# Tuning a minibinder against an MmcQ/YjbR family protein

The starting design is a 77-residue helical minibinder with no reliably predicted placement on its target, an MmcQ/YjbR family DNA-binding protein from Rhodobacterales. All structures and binding outcomes here are computed predictions, not measurements.

Target sequence: MTETSDLPMTEDALCAFCDALPGATRSQPFGPGIEVWKIGGKIFALMAPGSGRISVKCADPEFAAMLIETGRAQKAPYLPRGGWISVGFGAQDTDEMAHRLRESHATVRASLPRRVREGLD

Starting binder: EFPKDYSAVREFLKDFLEIYKDDKDEEYLEDLLDVINGTPNLEALLILAEEVKKYFPEFKKEAEKFIKEAKEKLKKQ

Backbone model:
């Protein structure tokens, strides 16, 4: 299969995947150089088009720190606090990237107040 | 290098303030501040803080925290 989990996501596929996550909205509040995806008003993904990288939140900040320390991810350029990583989506297959996007979406969704989460349904 | 029309920034930040007016989330507010600082658009943060004080007086303490942090960053520049 030509679009299997063994191949990296293209930028277009990445954007479509983020757009399709439940409750996701996309905007460019800081200009056309940065795509921002939100759920419940909170950021769960941030990408500069053409960069080949996307910033996402890990469920475990200690694991995120380990990924950065070992060189498997980089510090997120706009989100330097714990839990955020920058990953090169050209270096990960589709399943790995999808997992990171779903984890970020779920982590941020879980952090929403109950009334906000219930309003997303 | 940043949009001179801050309407998109205001809508982005207004959505947050309207959604969370009754539910403080200091971690997310700090994340939002970091994103704005990462784009060195501290004027957007000050605009947000003034909108908060104007429309959402119940967030006054949070807005004053953002204003204080933004002004400290401007003094370093």
């Amino acid at each position: 299969m030509t679009e299997t989990s063994d191949l990296p996501m293209t930028e277009d596929a990445l954007c479509a995947f983020c757009d399709a996550l439940p409750g996701a909205t996309r905007s460019q509040p800081f200009g056309p150089g940065i795509e921002v995806w939100k759920i419940g008003g909170k950021i769960f993904a941030l990408m500069a088009p053409g960069s080949g990288r996307i910033s996402v939140k890990c469920a475990d900040p200690e694991f995120a720190a380990m990924l950065i320390e070992t060189g498997r991810a980089q510090k997120a350029p706009y989100l330097p606090r714990g839990g955020w990583i920058s990953v090169g989506f050209g270096a990960q297959d589709t399943d790995e990237m999808a997992h990171r996007l779903r984890e970020s979406h779920a982590t941020v969704r879980a952090s929403l107040p109950r009334r906000v989460r219930e309003g997303l349904d | 290098e940043f949009p001179k029309d801050y309407s998109a920034v205001r809508e982005f930040l207004k959505d947050f303030l309207e959604i969370y007016k009754d539910d403080k989330d200091e971690e997310y507010l700090e994340d939002l501040l970091d994103v704005i600082n990462g784009t060195p658009n501290l004027e957007a943060l000050l605009i947000l803080a003034e909108e908060v004080k104007k429309y959402f007086p119940e967030f006054k303490k949070e807005a004053e925290k953002f204003i204080k942090e933004a002004k400290e960053k401007l003094k370093k520049q």

Each trial mutates the parent sequence, meaning the best design so far, and is compared with it.

## Trial 1: Y28E and D34V

Binder Tyr28 and Asp34 lie in helix 2, their contacts unknown. What is the verdict on Y28E with D34V?

Prediction: Detrimental. The binder's placement stays uncertain, so contacts cannot explain why.

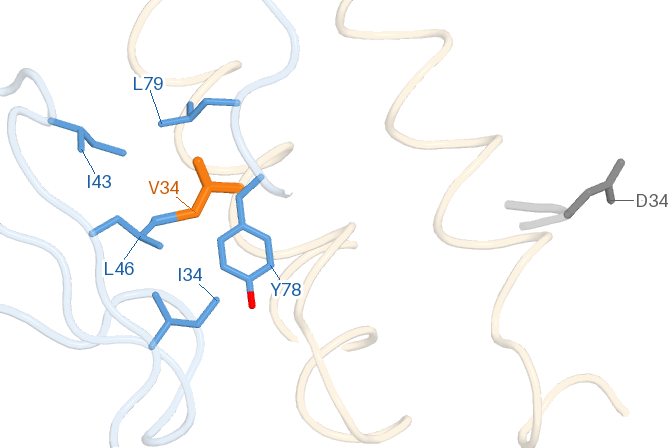
D34V near target Leu46, Tyr78 and Leu79, with the parent overlaid on the variant's pose (old side chain gray, new orange, target blue). Only one of the repeated predictions is pictured each time, with dashes for its possible hydrogen bonds; a bond that most other predictions lack is treated as absent in the text.

## Trial 2: Y20E, D22A and D25G

Binder Tyr20 and Asp22 sit in helix 1 and Asp25 in the following loop, all without known partners. Do these mutations strengthen or weaken binding?

Prediction: They are expected to weaken it. Again, no dependable pose offers a reason.

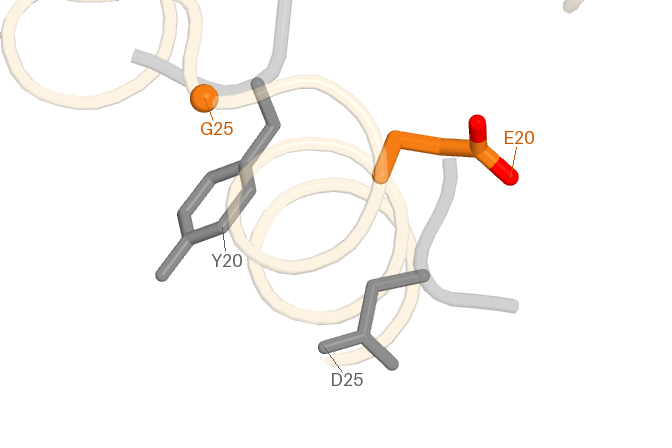
Y20E and D25G, with the parent overlaid on the variant's pose.

## Trial 3: F2Y, L13F and L32I

Binder Phe2 is in the opening loop, Leu13 in helix 1 and Leu32 in helix 2, with contacts undetermined. How do these conservative mutations look?

Prediction: Promising, as modelled binding improves, and all three are carried forward. None of the new residues touches the target consistently, so the benefit may come through the binder's own packing.

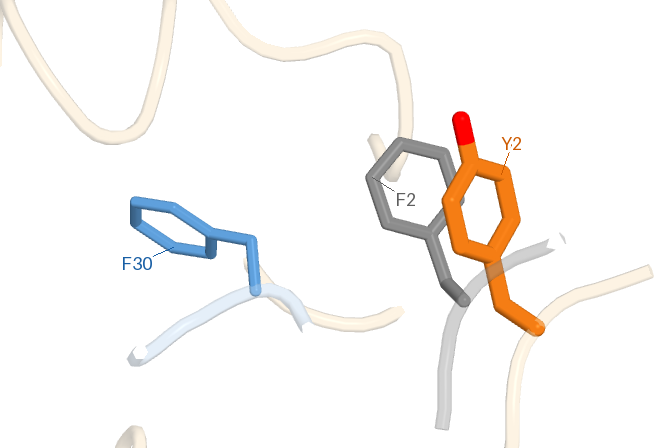
F2Y near target Phe30, with the parent overlaid on the variant's pose.

## Trial 4: Y20F and E30A

Binder Tyr20 has no lasting target contact, while Glu30 in helix 2 grazes target Arg81. Does trimming both improve on the parent sequence?

Prediction: No, computed binding declines sharply. The pose becomes uncertain, which such sparse contacts do not explain.

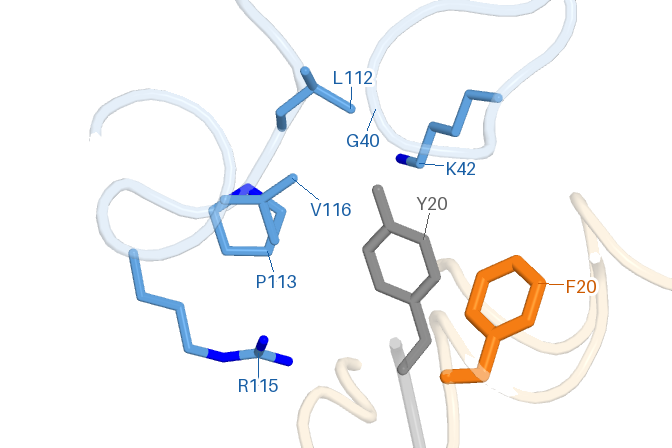
Y20F overlaid on the parent's pose, near target Gly40, Lys42 and Val116.

## Trial 5: Y2V, I19D and G38Y

Binder Tyr2 has no regular partner, Ile19 in helix 1 rests against target Gly41 and Val116, and binder Gly38 in helix 2 brushes target Tyr78. What effect should these mutations have?

Prediction: They are expected to diminish binding greatly, leaving no clear placement. Burying a charge at position 19 may be costly, though the other mutations could contribute.

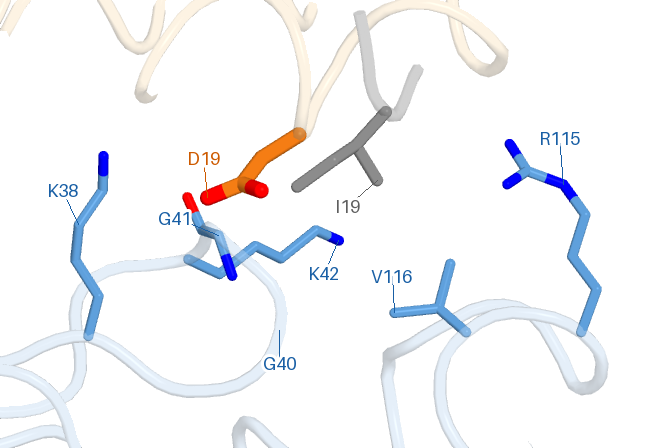
I19D overlaid on the parent's pose, near target Gly41, Lys42 and Val116.

## Trial 6: D15E, E30L and N41L

Binder Asp15 in helix 1 just reaches target Lys38, binder Glu30 skims target Arg81, and binder Asn41 in helix 3 lacks a stable partner. Do these mutations strengthen the binder's hold?

Prediction: Yes, modelled binding strengthens, and all three are kept. Binder Glu15 forms a salt bridge with target Lys38 and meets target Gly41. Binder Leu30 and Leu41 lie against target Arg81 and Phe30, respectively. Longer reach and added nonpolar contact probably outweigh a lost hydrogen bond from binder Tyr28 to the target's Gly41 backbone.

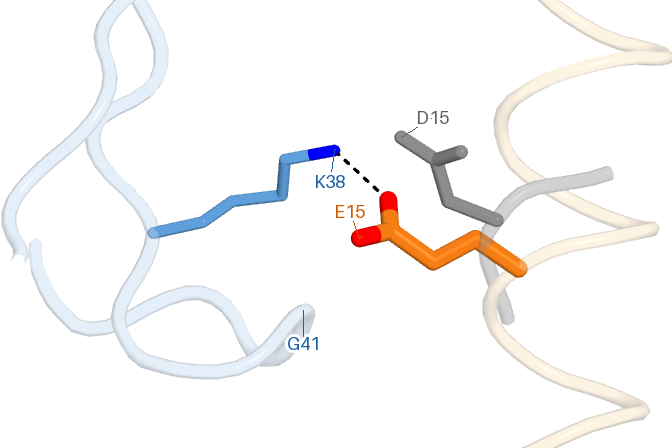
D15E beside target Lys38 and Gly41.

## Trial 7: S7K and Y20A

Neither Ser7 nor Tyr20, both in the binder's first helix, engages the target steadily. What is the verdict on S7K with Y20A?

Prediction: Strongly detrimental, with no trustworthy pose. Contacts give no explanation, though Tyr20 may support the binder's fold.

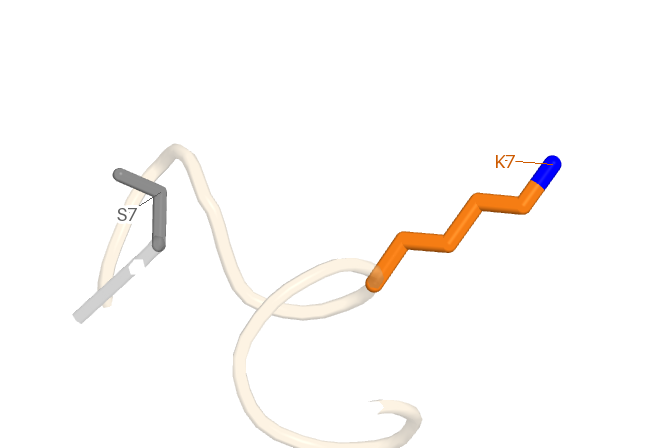
S7K overlaid on the parent's pose.

## Trial 8: D23E and L30S

Binder Asp23 in helix 1 pairs with target Lys42 and touches target Pro113, while binder Leu30 leans on target Arg81. Does binding strengthen or weaken with these mutations?

Prediction: It is expected to weaken greatly, and the placement becomes unreliable. The longer acid may misalign the salt bridge, or serine may offer too little packing surface.

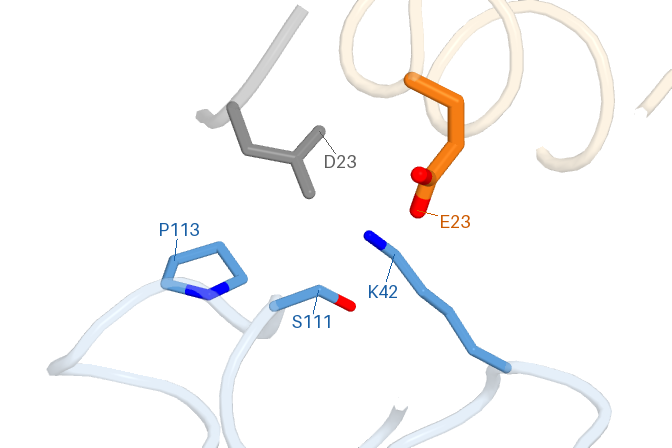
D23E overlaid on the parent's pose, near target Lys42, Ser111 and Pro113.

## Trial 9: D22E, V35I and T39V

Binder Asp22 touches target Pro113 and pairs with target Arg115. In helix 2, binder Val35 contacts target Phe30, Leu46 and Leu79 and shares a backbone hydrogen bond with target Tyr78. Binder Thr39 also meets target Phe30. How do these mutations look?

Prediction: Very poor, as computed binding deteriorates steeply. Without a credible pose, the loss cannot be traced to any one contact.

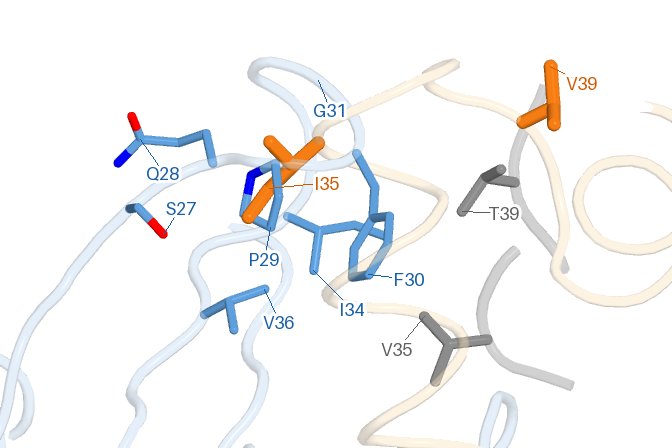
V35I and T39V overlaid on the parent's pose, near target Pro29, Phe30 and Ile34.

## Trial 10: F12G, D31L and L41M

Binder Phe12 in helix 1 nestles among target Pro29, Phe30, Lys38 and Ile43. Binder Asp31 in helix 2 touches target Leu79 and hydrogen-bonds to target Trp84, while binder Leu41 meets target Phe30. Does this variant improve on the parent sequence?

Prediction: No, modelled binding declines. In a changed pose, binder Gly12 only grazes target Pro29 and Phe30, binder Leu31 contacts target Leu46, Leu79 and Trp84, and binder Met41 meets target Ile34. The new packing apparently cannot replace the lost ring and hydrogen bond.

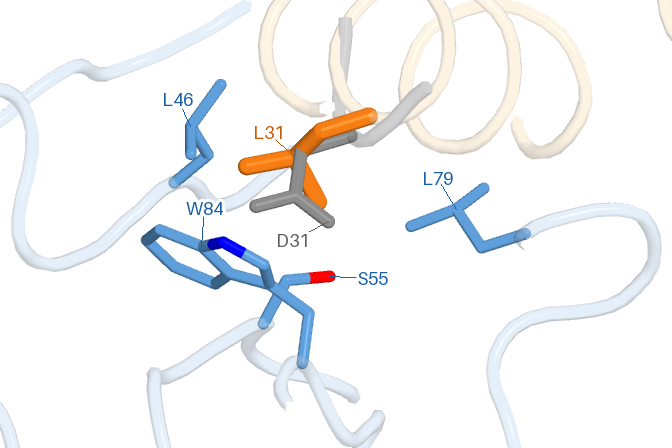
D31L near target Leu46, Leu79 and Trp84, with the parent overlaid on the variant's pose.

## Trial 11: E15I, D23S and Y28L

Binder Glu15 and Asp23 form salt bridges with target Lys38 and Lys42, respectively. Binder Tyr28 lies against target Lys42 and Ile43, hydrogen-bonding to the latter's backbone. What effect should replacing all three have?

Prediction: Binding is expected to diminish severely, with no settled pose. Removing both bridges and the hydrogen bond is a plausible cause.

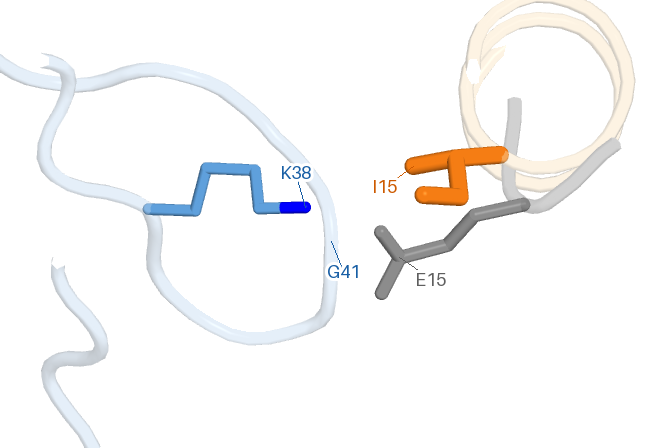
E15I overlaid on the parent's pose, near target Lys38 and Gly41.

## Trial 12: V35I and P40K

Binder Val35 sits against target Phe30, Leu46 and Leu79, while binder Pro40, in a loop, has no persistent partner. Do these mutations strengthen the binder's hold?

Prediction: Yes, computed binding strengthens greatly, and both are kept. Binder Ile35 retains those neighbors without the backbone bond to target Tyr78, and binder Lys40 finds no regular partner. Binder Asp31 gains a salt bridge with target Arg81, binder Ile32 reaches target Ile43, and binder Ile19 trades target Gly41 for Val116. A larger side chain, a freer loop or both may seat the helices better. Since V35I also appears in trial 9, it does not guarantee a gain.

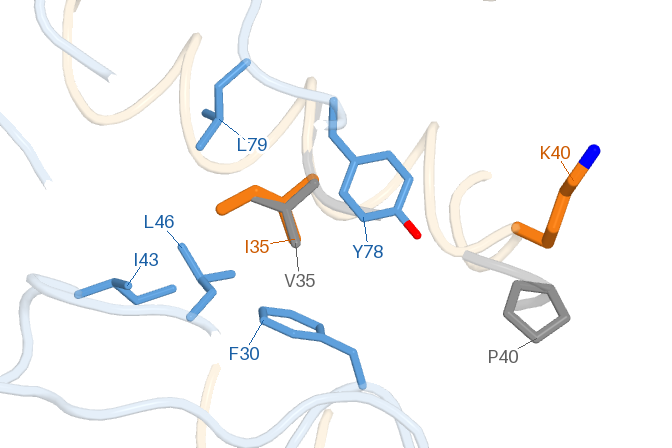
V35I and P40K, with target Phe30, Leu46, Tyr78 and Leu79.

## Trial 13: F16Y and K76E

Binder Phe16 in helix 1 and Lys76 in helix 4 make no sustained target contact. What is the verdict on F16Y with K76E?

Prediction: Strongly detrimental. Binder Tyr16 now meets target Lys42, but despite gains elsewhere, binder Phe12, Glu15 and Ile19 lose target Phe30, Gly41 and Lys42, respectively. The added hydroxyl may displace helix 1, although the charge reversal could also matter.

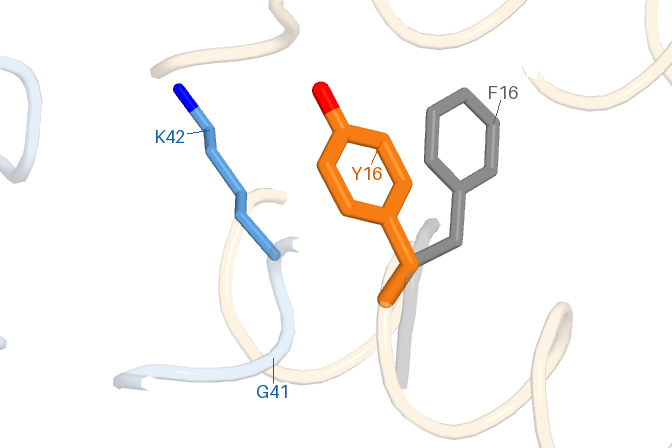
F16Y beside target Gly41 and Lys42.

## Trial 14: P3S and T39V

Binder Pro3, in the opening loop, has no fixed partner, while binder Thr39 now touches target Phe30 and Tyr78. Do these mutations strengthen or weaken binding?

Prediction: They are expected to weaken it. Binder Val39 keeps only target Tyr78. Helix 1 gains some contacts but loses packing against target Gly41, Lys42 and Pro113, suggesting a less favorable seating.

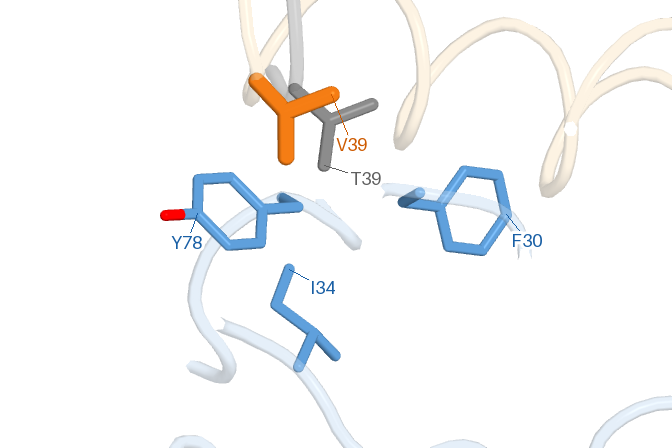
T39V near target Phe30, Ile34 and Tyr78.

## Trial 15: F16Y, L41Q and L42W

Binder Leu41 rests on target Phe30, while binder Phe16 and Leu42, the latter in helix 3, lack steady contacts. How does this combination look?

Prediction: Very poor, with much weaker modelled binding. Binder Gln41 still touches target Phe30 and hydrogen-bonds to its backbone, while the new aromatics find no lasting partner. Binder Phe12 loses target Phe30 and Ile43, so disturbed helix 1 packing may again contribute.

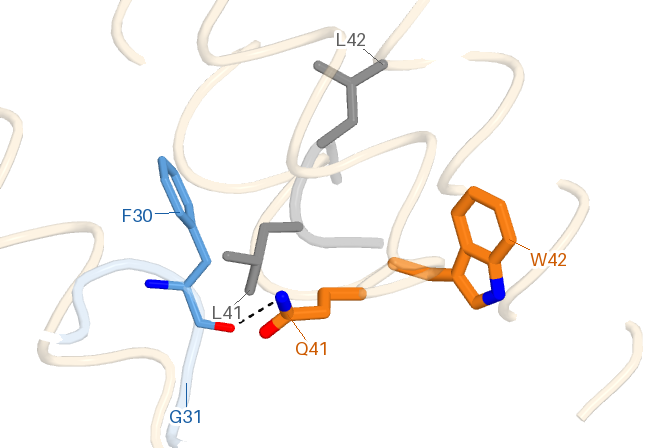
L41Q and L42W, with target Phe30 and Gly31.

## Trial 16: E15D, T39I and K40G

Binder Glu15 engages target Lys38 and Gly41, binder Thr39 touches target Phe30 and Tyr78, and binder Lys40 has no consistent partner. Does this variant improve on the parent sequence?

Prediction: No, computed binding declines sharply. Binder Ile39 adds target Ile34, but binder Asp15 makes no stable contact, and binder Ile19 and Ile35 lose some packing. The shorter acid probably reaches target Lys38 poorly, and glycine may loosen the loop.

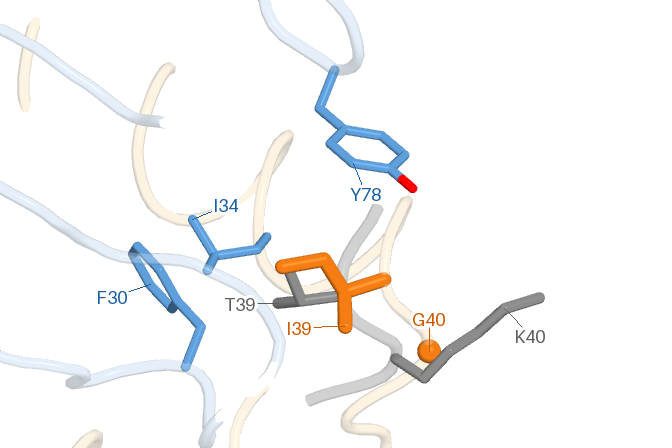
T39I and K40G, with target Phe30, Ile34 and Tyr78.

## What this target wants from a binder

The best design comes from trial 12 and is predicted to bind far better than the start. It carries F2Y, L13F, D15E, E30L, L32I, V35I, P40K and N41L.

Final binder: EYPKDYSAVREFFKEFLEIYKDDKDEEYLLDILDIINGTKLLEALLILAEEVKKYFPEFKKEAEKFIKEAKEKLKKQ

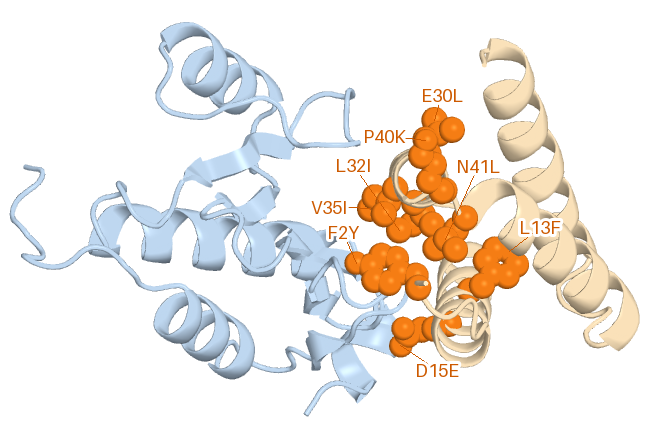
The final complex, with the target pale blue, the binder pale orange and side chains that differ from the start as orange spheres.

The predictions favor a nonpolar center. Binder Phe12, Ile35, Ile36, Thr39 and Leu41 surround target Phe30, while binder Ile19, Leu30 and Ile32 cover target Val116, Arg81 and Ile43, respectively.

Around this center, they favor acids that reach the target's basic residues. Binder Glu15 pairs with target Lys38, and binder Asp22 with target Arg115. Binder Asp23 and Asp25 share target Lys42, binder Glu27 meets target Lys57, and binder Asp31 and Asp34 share target Arg81. Binder Tyr28 and Asp31 add hydrogen bonds to the target's Ile43 backbone and Trp84, respectively.

The predictions disfavor variants that remove or resize the acids at binder positions 15, 22, 23 and 31, strip the ring from Phe12, put a charge at 19, add a hydroxyl to Phe16, or replace Tyr20 or Thr39. Because every trial combines mutations, these preferences for individual positions remain inferences.